Reshaping a minibinder for a Paraburkholderia phosphotransferase

The target was a phosphotransferase family protein from Paraburkholderia, possibly just one domain of it: LDAGHLISKPLARIEALRHLDSALKADFTDAAAALADSILGAALTKVVCHGDCHGGNTLVSESADGHRRAWFFDFDDSGPGYLAYDLAVYLWGRLLQGNLSEPDEKVGVMWNAFLDGYRSVADIAEPDLDAIYTFVAIRQLWLLGEYAGHATYVGTQNLPNNWFRMMFQLLEKWQALSKQVTGG

The starting design was a 63-residue minibinder: DELFFAMLLNHKQLIRYMKENNYSEKEIRDMADSQAQFLRQFSPDGKPLSDGEVKAIAKFIME

A model of the two together, with the target as the first chain:
């Protein structure tokens, strides 16, 4: 899956919400554009599903080595195709377990162990490593798009404007981390 | 199923963000309750969560 599905679709869903103020929508638009520019300018590895890649990963299936398989990061049948996104989905889940603002030492240890396990079955190029936090932010944007899509069906009472504002501030933290990694 | 757990973890992160940004205890509790109510329709087995399950989720989100 390309940037259009990871970024533009969630953004369009958010922009369709009538209860969000225009300043917040503009902030989401600006953030989405910055994320898209970051991945367009990078030489990123893409992964391809072979055969039964319903929610698994071809690279992990080829090695068949145990619980360190990226297939725990189940892709929908419309998965993104970027290696760095696969890695970011794992990291995003660990950051949400209580280490939001900056990875602490414990998160860093778990992250390095995960990367070591992954490297036992596949190489990770430097541009892919550099893009991981960008894809953490993209993962966050994707999830906010899911909230927005479901809000047209379940209502927005529990997802008011200030909820999305707070979520945007969280998204900004991921973007800030990506700039620290890339020096940009 | 995966969406439910992603949303659950995201709600826990939202509460942590609020704690780090000096929101009142009432604001945090109200948010946790609201976020648990939102999850009612997304249960892993497809059945709406019970009132007891929603209450347990609110407590989990606040931890």
């Amino acid at each position: 899956l390309d940037a259009g599905h990871l970024i533009s679709k969630p953004l369009a869903r958010i922009e369709a919400l009538r209860h969000l103020d225009s300043a917040l929508k503009a902030d989401f638009t600006d953030a989405a554009a910055a994320l898209a520019d970051s991945i367009l300018g990078a030489a990123l590895t893409k992964v391809v599903c072979h055969g039964d890649c319903h929610g698994g990963n071809t690279l992990v299936s080829e090695s068949a080595d145990g619980h360190r398989r990226a297939w725990f990061f189940d892709f929908d049948d419309s998965g993104p195709g970027y290696l760095a996104y696969d890695l970011a989905v794992y990291l995003w889940g660990r950051l949400l377990q209580g280490n939001l603002s900056e990875p602490d030492e414990k998160v860093g240890v778990m992250w390095n162990a995960f990367l070591d396990g992954y490297r036992s079955v596949a190489d990770i190029a430097e541009p892919d490593l550099d893009a991981i936090y960008t894809f953490v932010a993209i993962r966050q944007l994707w999830l906010l798009g899911e909230y927005a899509g479901h809000a047209t069906y379940v209502g927005t009472q529990n997802l008011p404007n200030n909820w999305f504002r707070m979520m945007f501030q969280l998204l900004e933290k991921w973007q800030a981390l990506s700039k620290q990694v890339t020096g940009g | 199923d995966e969406l439910f757990f992603a949303m659950l973890l995201n709600h826990k992160q939202l509460i942590r963000y609020m704690k780090e940004n000096n929101y009142s205890e009432k604001e945090i509790r109200d948010m946790a309750d609201s976020q648990a109510q939102f999850l009612r329709q997304f249960s892993p087995d497809g059945k709406p969560l019970s009132d007891g399950e929603v209450k347990a989720i609110a407590k989990f989100i606040m931890e």

The site was largely helical and greasy, running from the target's W92 and L96 past Y147 to W163 and M166, with a loop around N158. The binder met it with its first two helices. All structures and binding changes here were computed by a prediction model, not measured.

Each trial was compared with the parent, the best design so far. Residues numbered up to 63 are the binder's unless stated otherwise, and higher numbers are the target's.

The first trial was L3N, and the predicted grip neither tightened nor loosened. Leucine had rested against the target's E146, while the polar asparagine only grazed W142. That leucine contact seemed to contribute little.

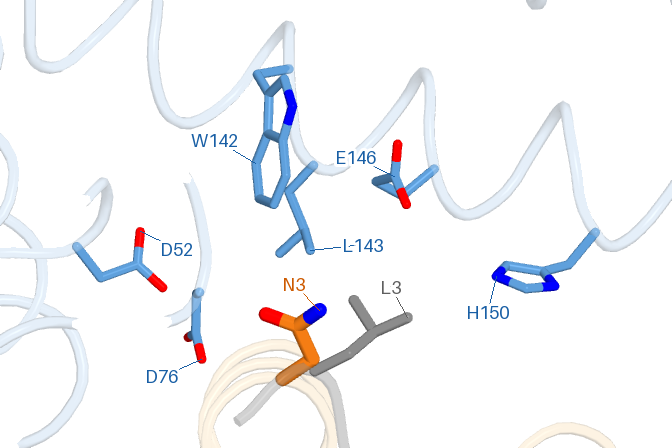
L3N near the target's W142 and E146, with the old side chain gray, the new one orange and target residues blue. Each close-up shows one of several predicted models, with close polar atoms joined by dashes; the text counts only contacts that most of the models share.

With Q13M + Q35D + F42L, the model expected the target to be held about equally tightly. Methionine gave up Q13's hydrogen bonds to the backbone of L95 and L96 for greasy contact with W92, L96 and W174. D35 kept the bond to W163 but lost the one to N158, and L42 still met H150. Gains and losses may have cancelled.

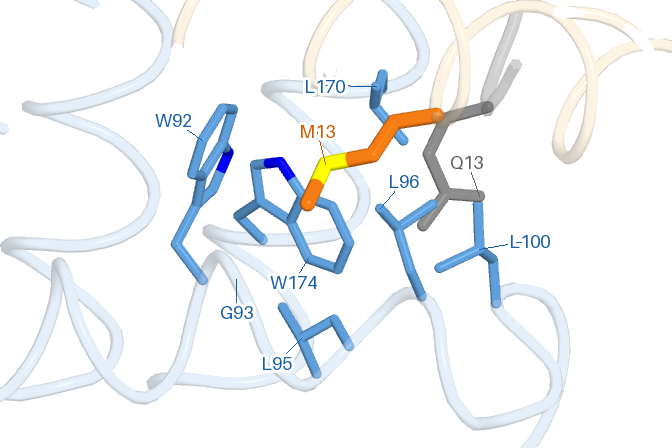
Q13M among the target's W92, L95, L96 and W174.

Next came L14F + Q35F + F42G, which impaired predicted binding. F14 touched M166 and M167 but no longer W163. F35 lay against Y147, unable to make glutamine's hydrogen bonds to N158 and W163, and G42 met H150 only through its backbone. Any of these could have been costly.

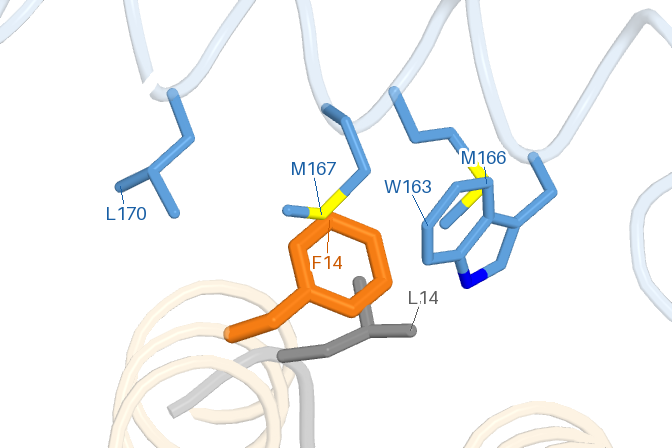
L14F with the target's W163, M166, M167 and L170.

L14F alone was also a worse binder than the parent in the model. The ring reached W163, M166 and M167, as leucine had, but Q13 and Q35 each lost a hydrogen bond to the target's backbone. The extra bulk probably nudged its surroundings out of place.

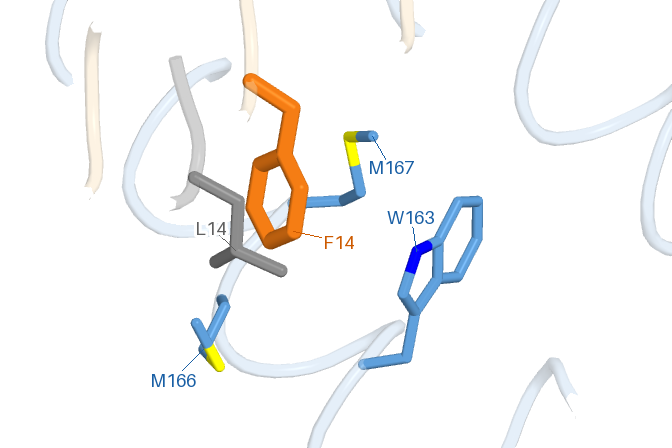
L14F beside the target's W163, M166 and M167.

For L3A + M7Q + F38P, the predicted grip loosened greatly. The model could not place this binder reliably, so its new contacts were unknown. M7 had leaned on Y147, and F38 had nestled among Y147, V154, N158 and L159. Removing greasy surface and putting proline into a helix were both plausible causes.

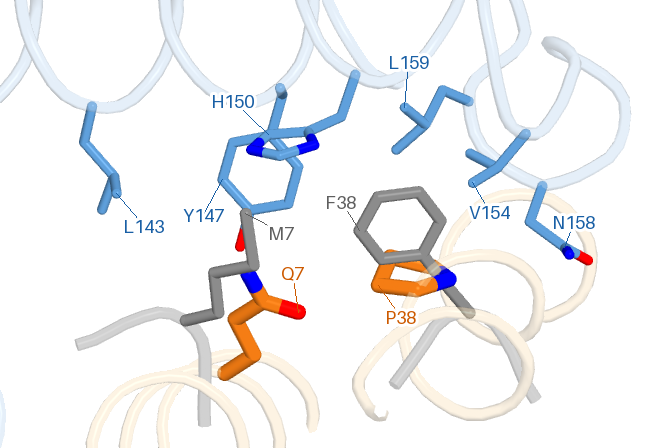
F38P and M7Q laid onto the parent's pose, near the target's Y147, V154 and L159.

With E2S, the target was expected to be held more tightly. The glutamate had sat close to the target's D74, another negative charge. Serine made no lasting contact, so the gain most likely came from relieving repulsion. This variant became the parent.

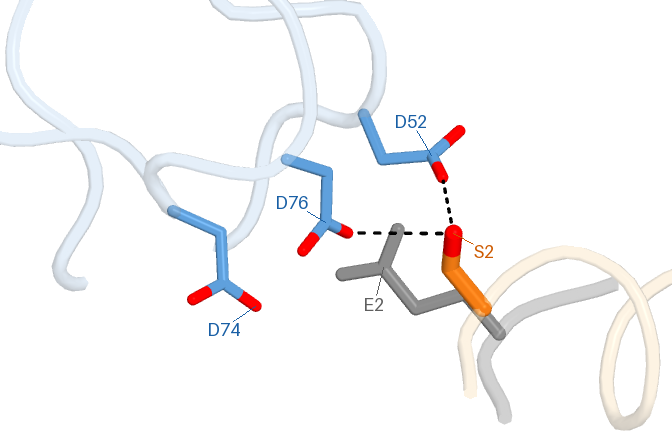
E2S near the target's D52, D74 and D76.

L3F + A6Q + M7Q sharply impaired predicted binding. F3 left E146 and only brushed L143, while Q6 skimmed W92 and L96 where alanine had sat snugly against W92. Q7 hydrogen-bonded to Y147, but N10 lost its own bond to that tyrosine. Polar amides may have suited this greasy stretch poorly.

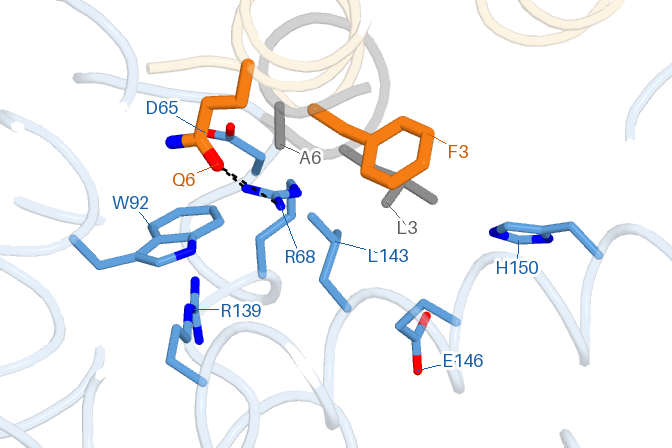
L3F and A6Q with the target's W92, L143 and E146.

The L14A + F38T + F42V variant was computed to be about as good a binder as the parent, which stayed in place. A14 hardly reached the methionines, T38 kept N158 and L159 but lost Y147 and V154, and V42 let go of H150. The contacts did not explain why so much trimming cost so little.

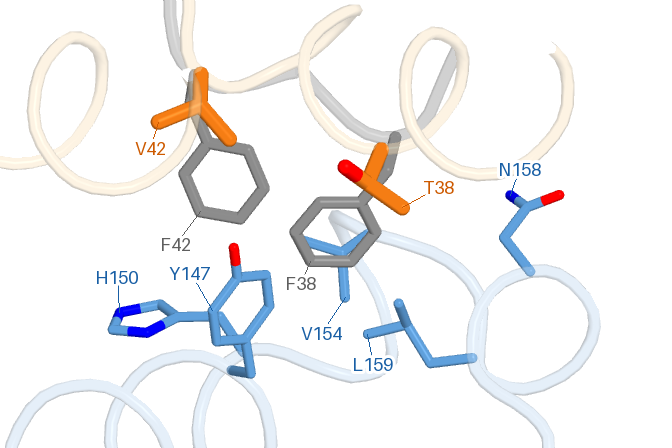
F38T and F42V near the target's Y147, H150, V154 and L159.

With L9I + N10Q + H11W, the modelled grip became far looser. I9 added W92 to leucine's contact with L96, and W11 bonded to Y147 as histidine had. The longer Q10 kept the hydrogen bond to Q140 but lost the one to Y147. Asparagine's length may have been needed to bridge them, though crowding by tryptophan was also possible.

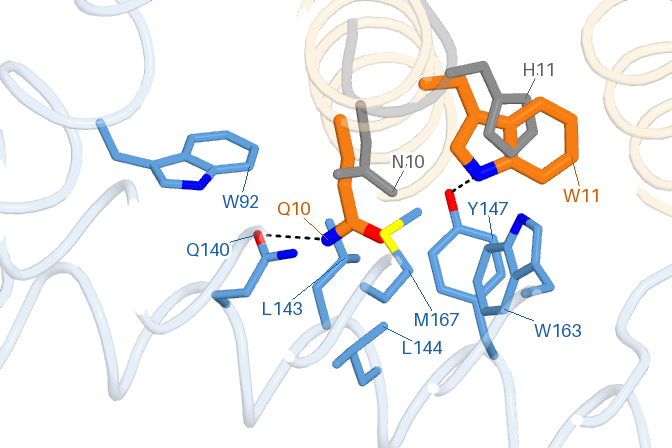
N10Q and H11W with the target's Q140, L143 and Y147.

A6V + S34L + Q35W was predicted to hold the target more weakly. V6 reached L143 as well as W92, but N10 lost its bond to Q140. L34 and W35 stayed against N158 and W163 respectively, without the hydrogen bonds of serine and glutamine. Greasy contact was perhaps a poor replacement beside this loop.

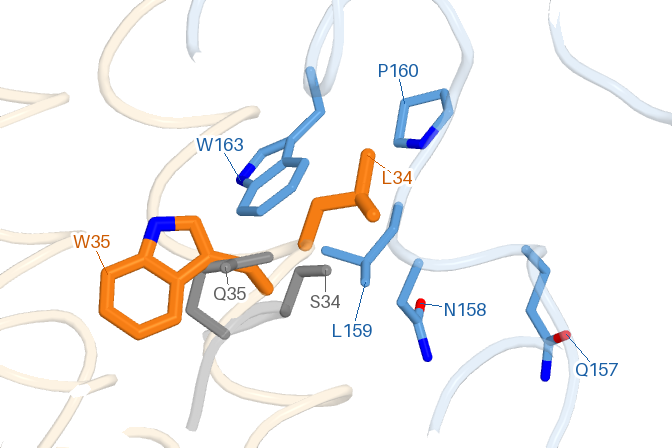
Q35W and S34L near the target's N158, P160 and W163.

S2A + M7E + M18L badly damaged predicted binding, and the model found no dependable placement for the binder. S2 had made no lasting contact and M18 had only grazed M166, so suspicion fell on M7E. It put a negative charge where methionine had met Y147, near the acidic E146.

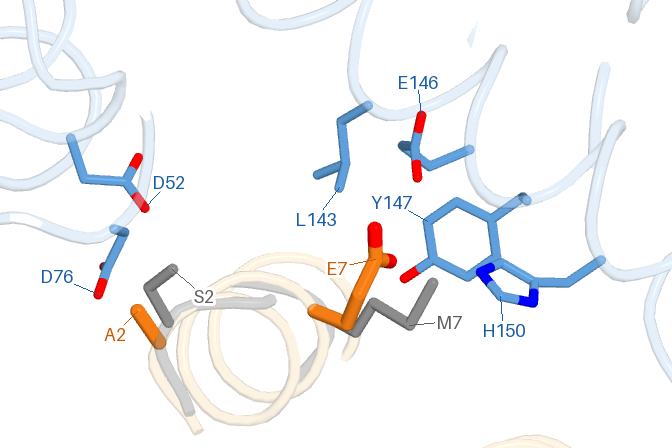
M7E and S2A laid onto the parent's pose, with the target's D76, E146 and Y147.

L9A + H11D + Q13F made a better predicted binder than the parent. A9 touched W92 instead of L96, and D11 kept a hydrogen bond to Y147. F13 traded glutamine's bond to the backbone of L96 for broad contact with W92, L95, L96 and W174. A rigid ring plausibly filled this hydrophobic hollow well, although no variant tested it alone. All three substitutions were carried forward.

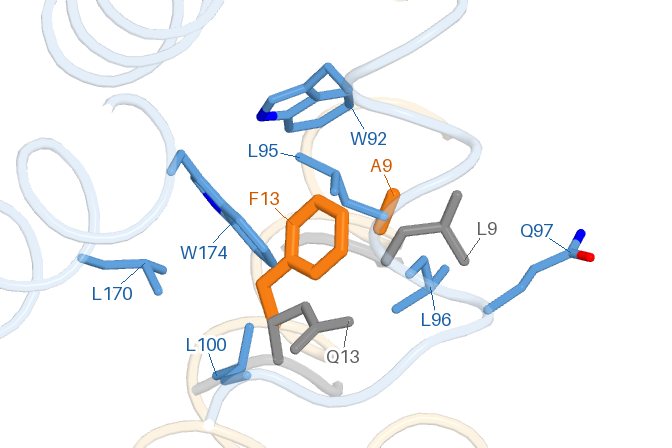
Q13F and L9A among the target's W92, L95, L96 and W174.

With F4W + K12R + K59D, the predicted grip tightened. Positions 4 and 59 made no lasting target contact before or after, and R12 lost lysine's touch on L96. Elsewhere, L3 gained W142 and F13 gained L170, while other contacts faded. The effect may have been indirect, as the contacts offered no clear explanation. This variant became the parent.

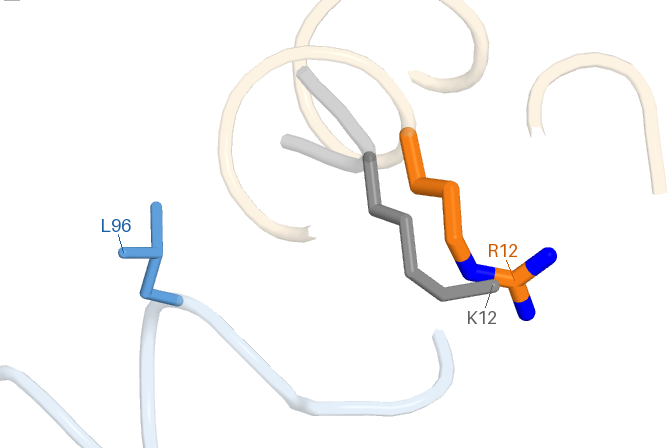
K12R beside the target's L96.

Under L3Y + R16P + Y17F, the target was expected to be held more weakly. Y3 kept W142 but lost E146, and F17 added Q169 to its contact with L170. P16 stayed against L100 but lacked arginine's hydrogen bond to the backbone of G98, and may have strained the first helix. Q35 also lost its bond to W163.

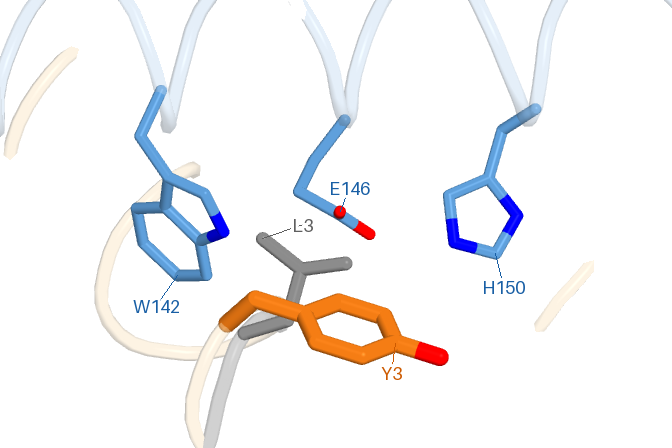
L3Y near the target's W142, E146 and H150, with the parent laid onto the new pose.

A9W + Y17N + S34T reduced predicted binding. W9 spread from L96 to W92 and G93, even bonding to the backbone of G93. N17 swapped tyrosine's contact with L170 for a hydrogen bond to K173, and T34 lost serine's bonds to N158. The new contacts apparently did not repay the losses.

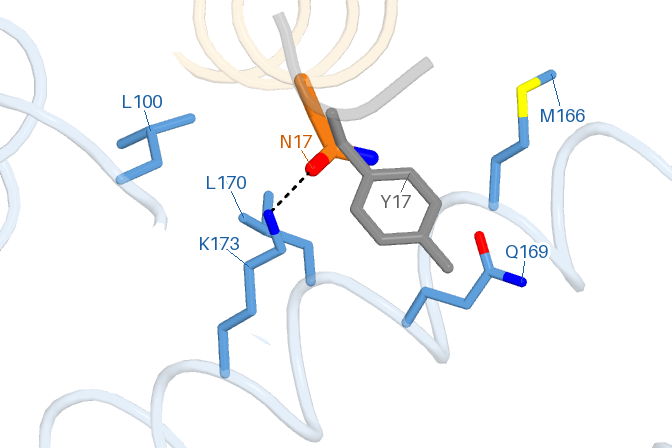
Y17N with the target's Q169, L170 and K173.

The best design overall carried E2S + F4W + L9A + H11D + K12R + Q13F + K59D. It had a confidently modelled interface and was predicted to bind far better than the start.

Its sequence was: DSLWFAMLANDRFLIRYMKENNYSEKEIRDMADSQAQFLRQFSPDGKPLSDGEVKAIADFIME

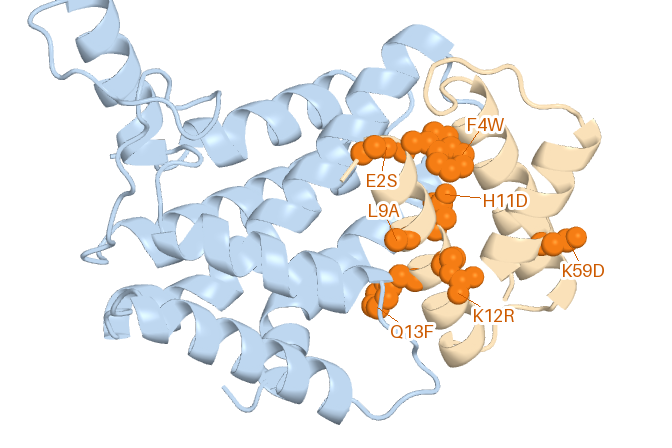
The final complex, with the target pale blue, the binder pale orange and side chains that differ from the start as orange spheres.

For this target, the predictions favored a first helix offering hydrophobic side chains with a few well-placed polar ones. That meant M7 against Y147, N10 bridging Q140 and Y147, D11 bonding to Y147, and F13 in the hollow lined by L96, L170 and W174. R16 reached the backbone of G98, and Y17 covered L170. On the second helix, the predictions favored polar S34 and Q35 beside N158 and W163, while F38 made broad contact that seemed dispensable.

The clearest things to avoid, each tested alone, were a negative charge at position 2, near the target's D74, and phenylalanine's bulk at position 14. Polar replacements for M7, a longer side chain at position 10, greasy residues at 34 and 35, and prolines within helices also accompanied weaker predicted binding, but only in combinations, so those warnings remained less certain.